Fitting a nanobody to a bacterial phosphatase

The site on this protein-tyrosine-phosphatase from Betaproteobacteria mixes greasy side chains with charged ones and takes in the loop that ends the chain. A binder has to cover the nonpolar parts while compensating any polar group it strips of water.

The target sequence is: MEKGKELKVCVVCTGNICRSPTGEAVLNKKAKQRGLQTLFSSSSAGTHAYHVGEMADTRSISAAENRGYDMTSIRAQKISETDFENFDIFLAMDFEHLKTLNKIKPASSSAEVLLFLEFSQKFSRQGVPDPYYGATDGFTTVLDMIEEGADTFLDQMYPARASM

The starting nanobody is: QVQLVESGGGLVQAGGSLRLSCAASGSVSSIFMSGWYRQAPGKERELVAAINLLINTTYYADSVKGRFTISRDNAKNTVYLQMNSLKPEDTAVYYCAAKVRRNLDTYWGQGTQVTVSS

Folding the sequences together gives this model.
Amino acid sequence: MEKGKELKVCVVCTGNICRSPTGEAVLNKKAKQRGLQTLFSSSSAGTHAYHVGEMADTRSISAAENRGYDMTSIRAQKISETDFENFDIFLAMDFEHLKTLNKIKPASSSAEVLLFLEFSQKFSRQGVPDPYYGATDGFTTVLDMIEEGADTFLDQMYPARASM
Amino acid sequence: QVQLVESGGGLVQAGGSLRLSCAASGSVSSIFMSGWYRQAPGKERELVAAINLLINTTYYADSVKGRFTISRDNAKNTVYLQMNSLKPEDTAVYYCAAKVRRNLDTYWGQGTQVTVSS
């Protein structure tokens, strides 16, 4: 495996309007801040087509904007079989998404499926909760978790120095 | 729980080659990073090579770049260190290490001696 190959990541939740587009925006900005824009990219998708073509939820957009993340160009899409050929890692927002991804991943795919919070010590063994039906502070809580997950994921995939 | 067993060490003349193996058993699906450390007498243990098993990215100490190659056999849950153009300075006990997901614990093998004679 050669060094410097671009890692392509797909963040997945149910509808691709709250959690996974936030994960996409946060990961891409944090990767850019780390100088990784030619080595890392992320996209997002949903397990269901309920919202295909829609913008992200305005509450998610607002919470993200307050912290400098731009989600306004992201449009909801449904995960497809070709995504398992095109992406190296799928990041499931919660355990239901993890279960679904493992079920639909073709046996021929070498893509890895992980929880978004896989490497978080602070939120160990947790999924990112769905904020859709909750109060406004649920969106800021979810964003906190997504920032932690993004940072810990990038730390493990791109350590500043080779270490174990 | 993860157990690591190294093999392939021994005595070799300078300029020669050795291949170290690290066979993993137990909860092997939880391993996301593997590597080799070495410790020469009177020196601190140092990282020699590592591989991120999720994305197959490799790292090498400057002292071994171009001479050593880390690789993996997924079917055997085994990580290899191919050591070419060996120098007396490469003499050390070589330790296999594996880092696991979720708690980031590191597991260590017992070590294998590599001795490079001049």
């Amino acid at each position: 495996m050669e060094k410097g190959k671009e890692l392509k990541v797909c963040v997945v939740c149910t509808g691709n309007i709250c959690r996974s587009p936030t994960g996409e925006a946060v990961l891409n900005k944090k990767a850019k801040q780390r100088g990784l824009q030619t080595l890392f990219s992320s996209s997002s998708a949903g397990t269901h087509a309920y919202h295909v073509g829609e913008m992200a939820d305005t509450r998610s957009i607002s919470a993200a904007e307050n912290r400098g993340y731009d989600m306004t160009s992201i449009r909801a899409q449904k995960i497809s079989e070709t995504d398992f050929e095109n992406f190296d890692i799928f990041l499931a927002m919660d355990f239901e998404h993890l279960k679904t991804l493992n079920k639909i991943k073709p046996a021929s795919s070498s893509a890895e499926v992980l929880l978004f919070l896989e490497f978080s010590q602070k939120f160990s063994r947790q999924g990112v909760p769905d904020p859709y039906y909750g109060a406004t502070d649920g969106f800021t809580t979810v964003l906190d978790m997504i920032e932690e997950g993004a940072d810990t994921f990038l730390d493990q995939m791109y350590p500043a120095r080779a270490s174990m | 729980q993860v157990q690591l067993v190294e093999s392939g060490g021994g005595l070799v003349q300078a300029g020669g080659s050795l291949r170290l193996s690290c066979a993993a058993s137990g909860s092997v699906s939880s391993i996301f990073m593997s590597g080799w450390y070495r410790q020469a007498p009177g020196k601190e243990r140092e990282l020699v090579a590592a591989i991120n098993l999720l994305i197959n990215t490799t790292y090498y100490a400057d002292s071994v770049k171009g001479r050593f190659t880390i690789s993996r056999d997924n079917a055997k849950n085994t990580v290899y260190l191919q050591m070419n153009s060996l120098k007396p300075e490469d003499t050390a006990v070589y330790y296999c290490a594996a880092k696991v997901r979720r708690n980031l614990d590191t597991y260590w093998g017992q070590g294998t001696q590599v001795t490079v004679s001049s």

Numbering runs sequentially along each chain, without an antibody scheme. All structures and binding effects here come from computation, not measurement. Each round makes one replacement in the incumbent, the best design so far.

We begin with Phe32 to Trp in CDR1, where the phenyl ring rests against target Phe119 and Gln156. The variant is predicted to be the weaker binder, and the start remains the incumbent. No reliable pose emerges; perhaps the indole is too large.

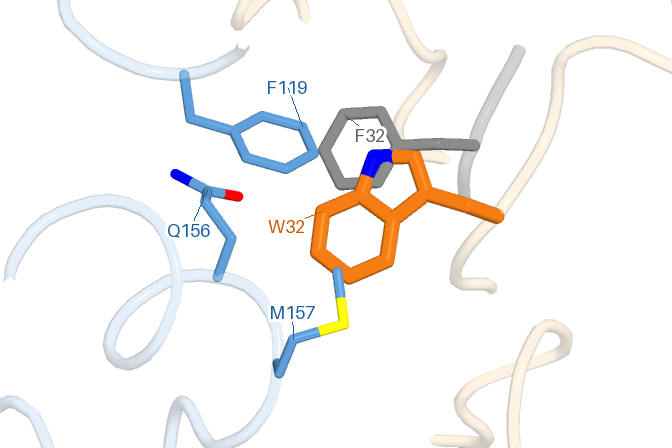
Phe32 to Trp, with the old side chain gray, the new one orange, and target Phe119, Gln156 and Met157 blue. Throughout, dashed lines are the polar contacts of just the one model drawn; some don't hold up in repeat predictions, and the text doesn't count them.

Next is Met33 to Tyr, at a CDR1 residue that grazes target Gln156. This is predicted to weaken binding and is dropped. The complex becomes uncertain, possibly because a rigid ring cannot fit where methionine bends.

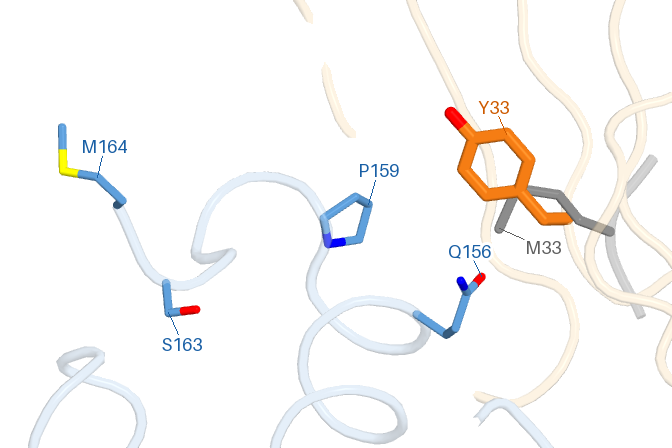
Met33 to Tyr, with target Gln156, Pro159, Ser163 and Met164.

Tyr59 to Lys changes a CDR2 residue that only brushes target Pro159. The model reports greatly improved binding, and this becomes the incumbent. Lys59 hydrogen-bonds to the backbone of target Ala160 and Ser163. Elsewhere, binder Leu47 now meets target Ser163, and binder Lys99 bonds to the backbone of target Met164. A flexible amine suits backbone carbonyls and may hold the target's tail where other residues can reach it.

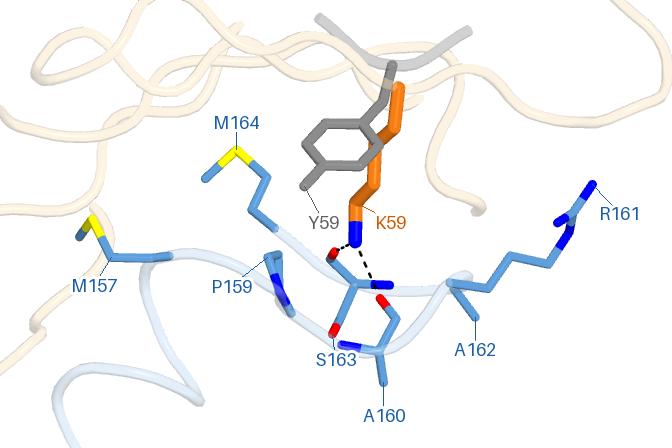
Tyr59 to Lys, with target Met157 and Pro159 through Met164.

Arg102 to Asn removes a CDR3 side chain lying against target Arg125, positive charge beside positive charge. Per the model, affinity probably falls sharply, so Arg102 stays. The variant has no dependable pose. Arginines can stack despite their charge, and that packing may outweigh the repulsion.

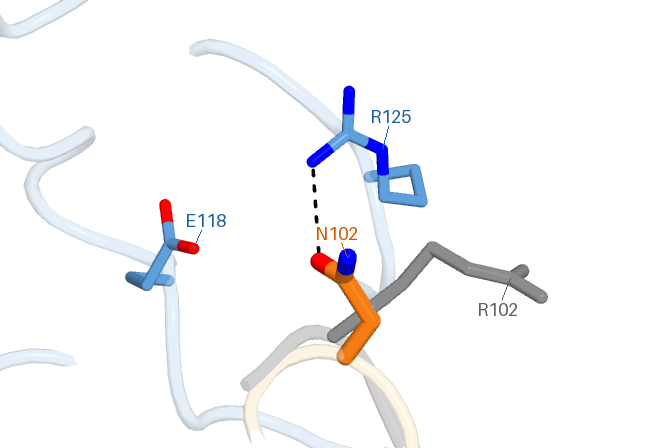
Arg102 to Asn, with target Glu118 and Arg125.

Phe32 to Asn puts a small amide in place of the ring touching target Phe119 and Gln156. It is modelled as a much weaker binder and set aside. The nanobody cannot be placed with confidence, which suggests that the ring's nonpolar surface matters.

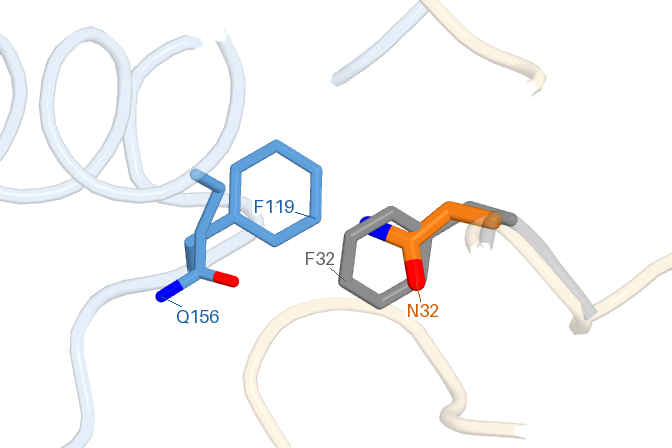
Phe32 to Asn, laid onto the earlier design's pose, with target Phe119 and Gln156.

Leu104 to Glu alters the CDR3 residue that leans on the same target pair. Computation predicts a large loss of binding, and leucine is kept. No convincing pose remains, plausibly because burying a carboxylate against a phenyl ring is costly.

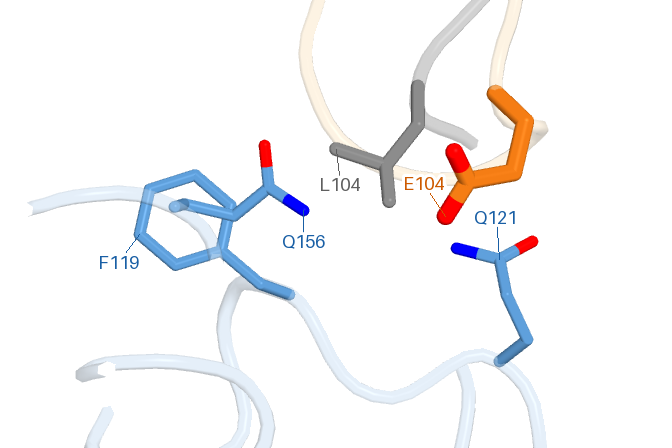
Leu104 to Glu, laid onto the earlier design's pose, with target Phe119, Gln121 and Gln156.

Thr57 to Arg lengthens a CDR2 residue that has no lasting contact with the target. The model returns much stronger binding, so Arg57 joins Lys59 in the incumbent. The arginine hydrogen-bonds to the backbone of target Met157, and both bonds to and lies against target Tyr158. Its length apparently carries hydrogen-bond donors across a gap threonine cannot span.

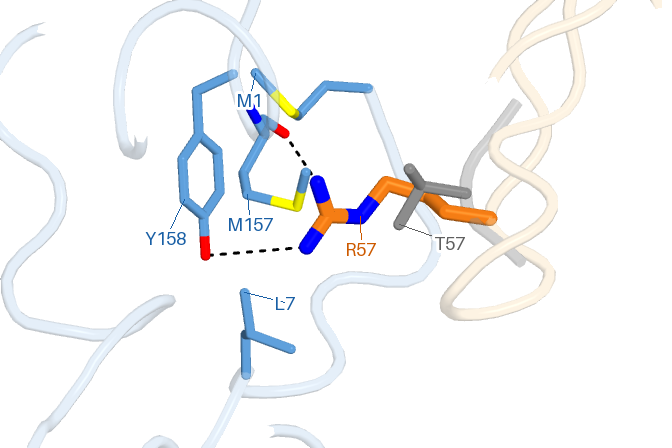
Thr57 to Arg, with target Met1, Leu7, Met157 and Tyr158.

Ser34 to Gly removes a CDR1 side chain in faint contact with target Met164. Predicted affinity is about the same, and the incumbent stands. Glycine keeps that faint contact, while binder Asn56 gains a backbone-to-backbone hydrogen bond with target Met1, to no evident net benefit. The serine hydroxyl seems to contribute little.

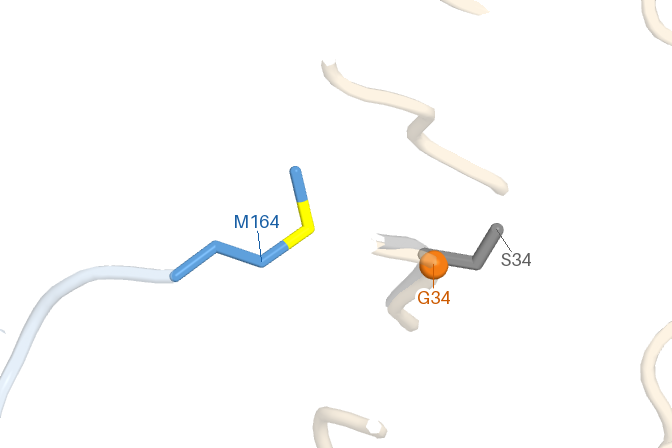
Ser34 to Gly, with target Met164.

Gly35 to Tyr adds a ring at the next CDR1 position, which also just reaches target Met164. The variant is expected to bind far more weakly and is discarded. Tyr35 finds no steady partner, binder Met33 and Tyr37 lose their packing on target Met164, and Tyr37 also loses its hydrogen bond to that residue's backbone. The ring probably crowds the terminal methionine out of its seat.

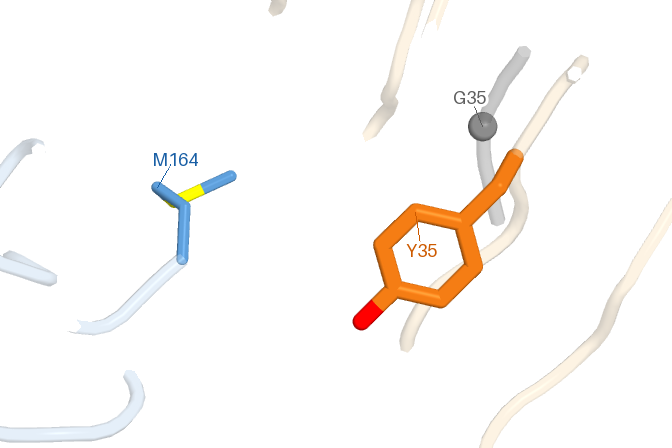
Gly35 to Tyr, with target Met164.

Ser34 to Tyr enlarges the serine that skims target Met164. The calculation predicts weaker binding, so serine stays. Tyrosine touches that methionine just as lightly, and binder Ile55 gains packing on target Met157. These contacts do not explain the loss.

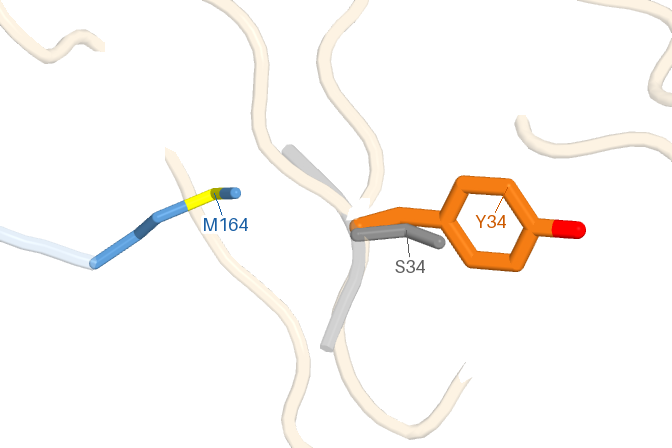
Ser34 to Tyr, with target Met164.

Leu54 to Ser shortens a CDR2 side chain that sits against target Glu112 and Leu114. Modelled binding is severely impaired, and the incumbent is unchanged. There is no trustworthy pose; serine is presumably too small and polar to cover this stretch of strand.

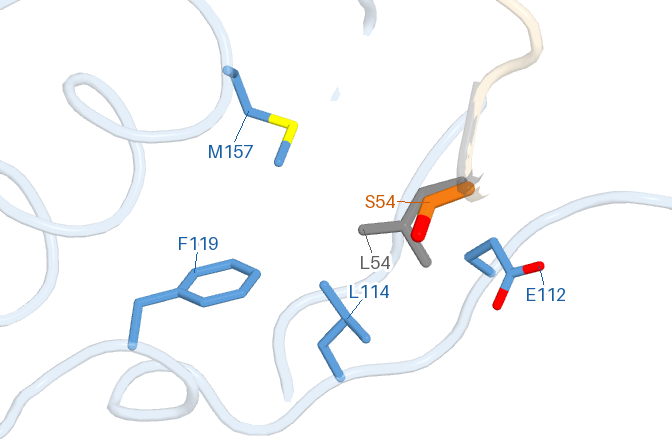
Leu54 to Ser, laid onto the earlier design's pose, with target Glu112, Leu114, Phe119 and Met157.

Asn52 to Trp brings bulk to a CDR2 position in light contact with target Gln156 and Met157. By the model, affinity probably drops steeply, and Asn52 is retained. The binding pose becomes uncertain, suggesting that light contact need not mean spare room.

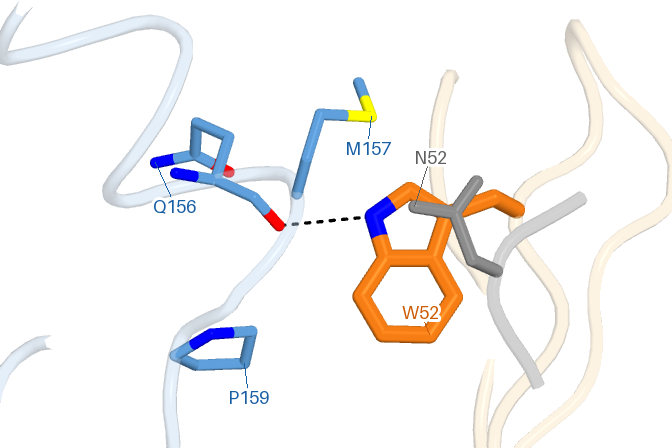
Asn52 to Trp, with target Gln156, Met157 and Pro159.

Leu54 to Tyr offers an aromatic ring where leucine meets target Glu112 and Leu114. This variant is computed to be far weaker and is not kept. It too lacks a reliable pose. Taken with the serine round, that points to a need for a medium-sized aliphatic shape.

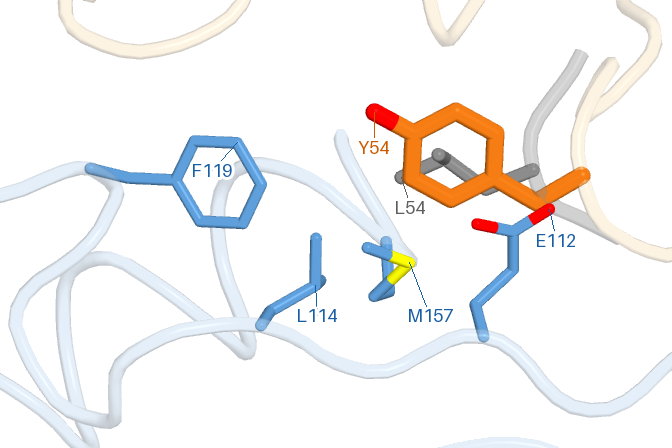
Leu54 to Tyr, with target Glu112, Leu114, Phe119 and Met157.

Phe32 to Leu trades the ring on target Phe119 and Gln156 for a branched hydrocarbon. Binding is predicted to weaken greatly, so phenylalanine stays. The model settles on no clear complex, and hydrophobicity alone appears insufficient here.

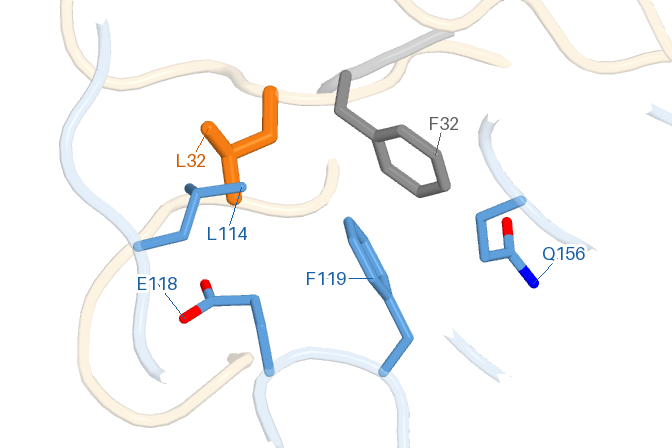
Phe32 to Leu, with target Leu114, Glu118, Phe119 and Gln156.

Lys59 to Leu removes the amine bonded to the backbone of target Ala160 and Ser163. The model gives much poorer binding, and Lys59 is kept. Leu59 packs against target Ala162, binder Leu54 and Ile55 pick up target Met157, and binder Asn52 bonds to the backbone of target Gln156. However, binder Leu47 leaves target Ser163, Ile55 leaves target Ile89, and binder Arg57 loses its bond to target Met157. The new contacts seemingly cannot replace lysine's grip on the tail, which tyrosine also lacks.

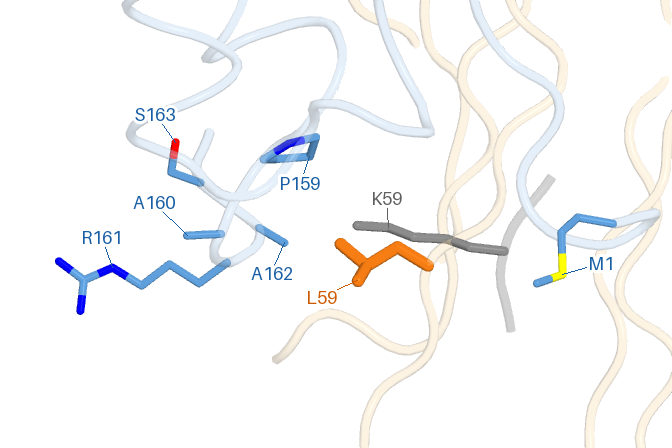
Lys59 to Leu, with target Met1 and Pro159 through Ser163.

Asn52 to Gln adds a methylene to the amide that brushes target Gln156 and Met157. Per the model, this probably lowers affinity, and asparagine remains. Gln52 does pack against target Met157, so the contacts give no clear cause, though both replacements here are consistent with limited space.

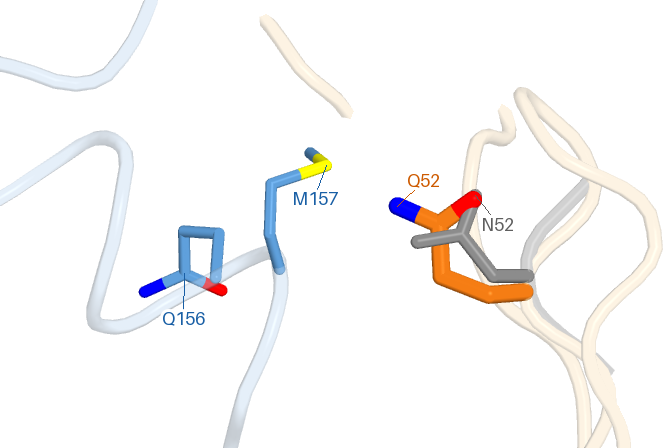
Asn52 to Gln, with target Gln156 and Met157.

Phe32 to Val sets a short, branched side chain where the ring meets target Phe119 and Gln156. The variant is predicted to be much the weaker binder and is dropped. Again no pose is secure. With Trp, Asn and Leu also losing, the likely requirement is a flat ring of phenylalanine's size.

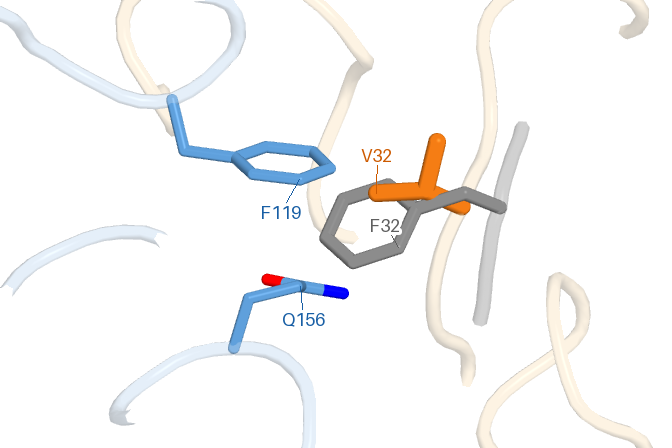
Phe32 to Val, with target Phe119 and Gln156.

The best design overall carries Tyr59 to Lys and Thr57 to Arg. Its interface is modelled with confidence, and it is predicted to bind far better than the start.

Its sequence is: QVQLVESGGGLVQAGGSLRLSCAASGSVSSIFMSGWYRQAPGKERELVAAINLLINRTKYADSVKGRFTISRDNAKNTVYLQMNSLKPEDTAVYYCAAKVRRNLDTYWGQGTQVTVSS

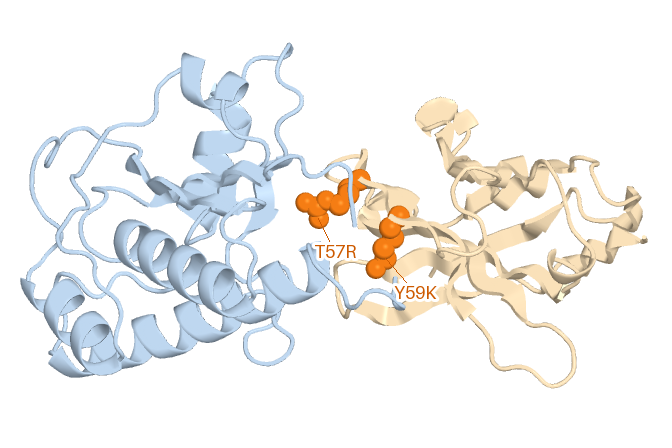
The whole final complex, with the target pale blue, the binder pale orange, and side chains that differ from the start as orange spheres.

The predictions favor a binder that pairs closely fitted nonpolar packing with long hydrogen-bond donors. The packing comes from Phe32 and Leu104 on target Phe119 and Gln156, Leu54 on target Glu112 and Leu114, and Ile55 on target Leu7 and Ile89. The donors are Arg57 and Lys59, which engage backbone near the target's C-terminus. Target Met164 nestles among binder Met33, Tyr37, Leu47, Ala50, Ala97 and Lys99, with Gly35 apparently leaving it room. Salt bridges join binder Arg101 to target Glu118 and binder Asp62 to target Arg161, though no round tests them.

On the nanobody, the predictions argue against resizing Phe32 or Leu54, putting an acid at 104, enlarging residues 33 to 35 or 52, and exchanging the amine at 59 for hydrocarbon. They also favor keeping Arg102 over asparagine, despite the like charge it faces.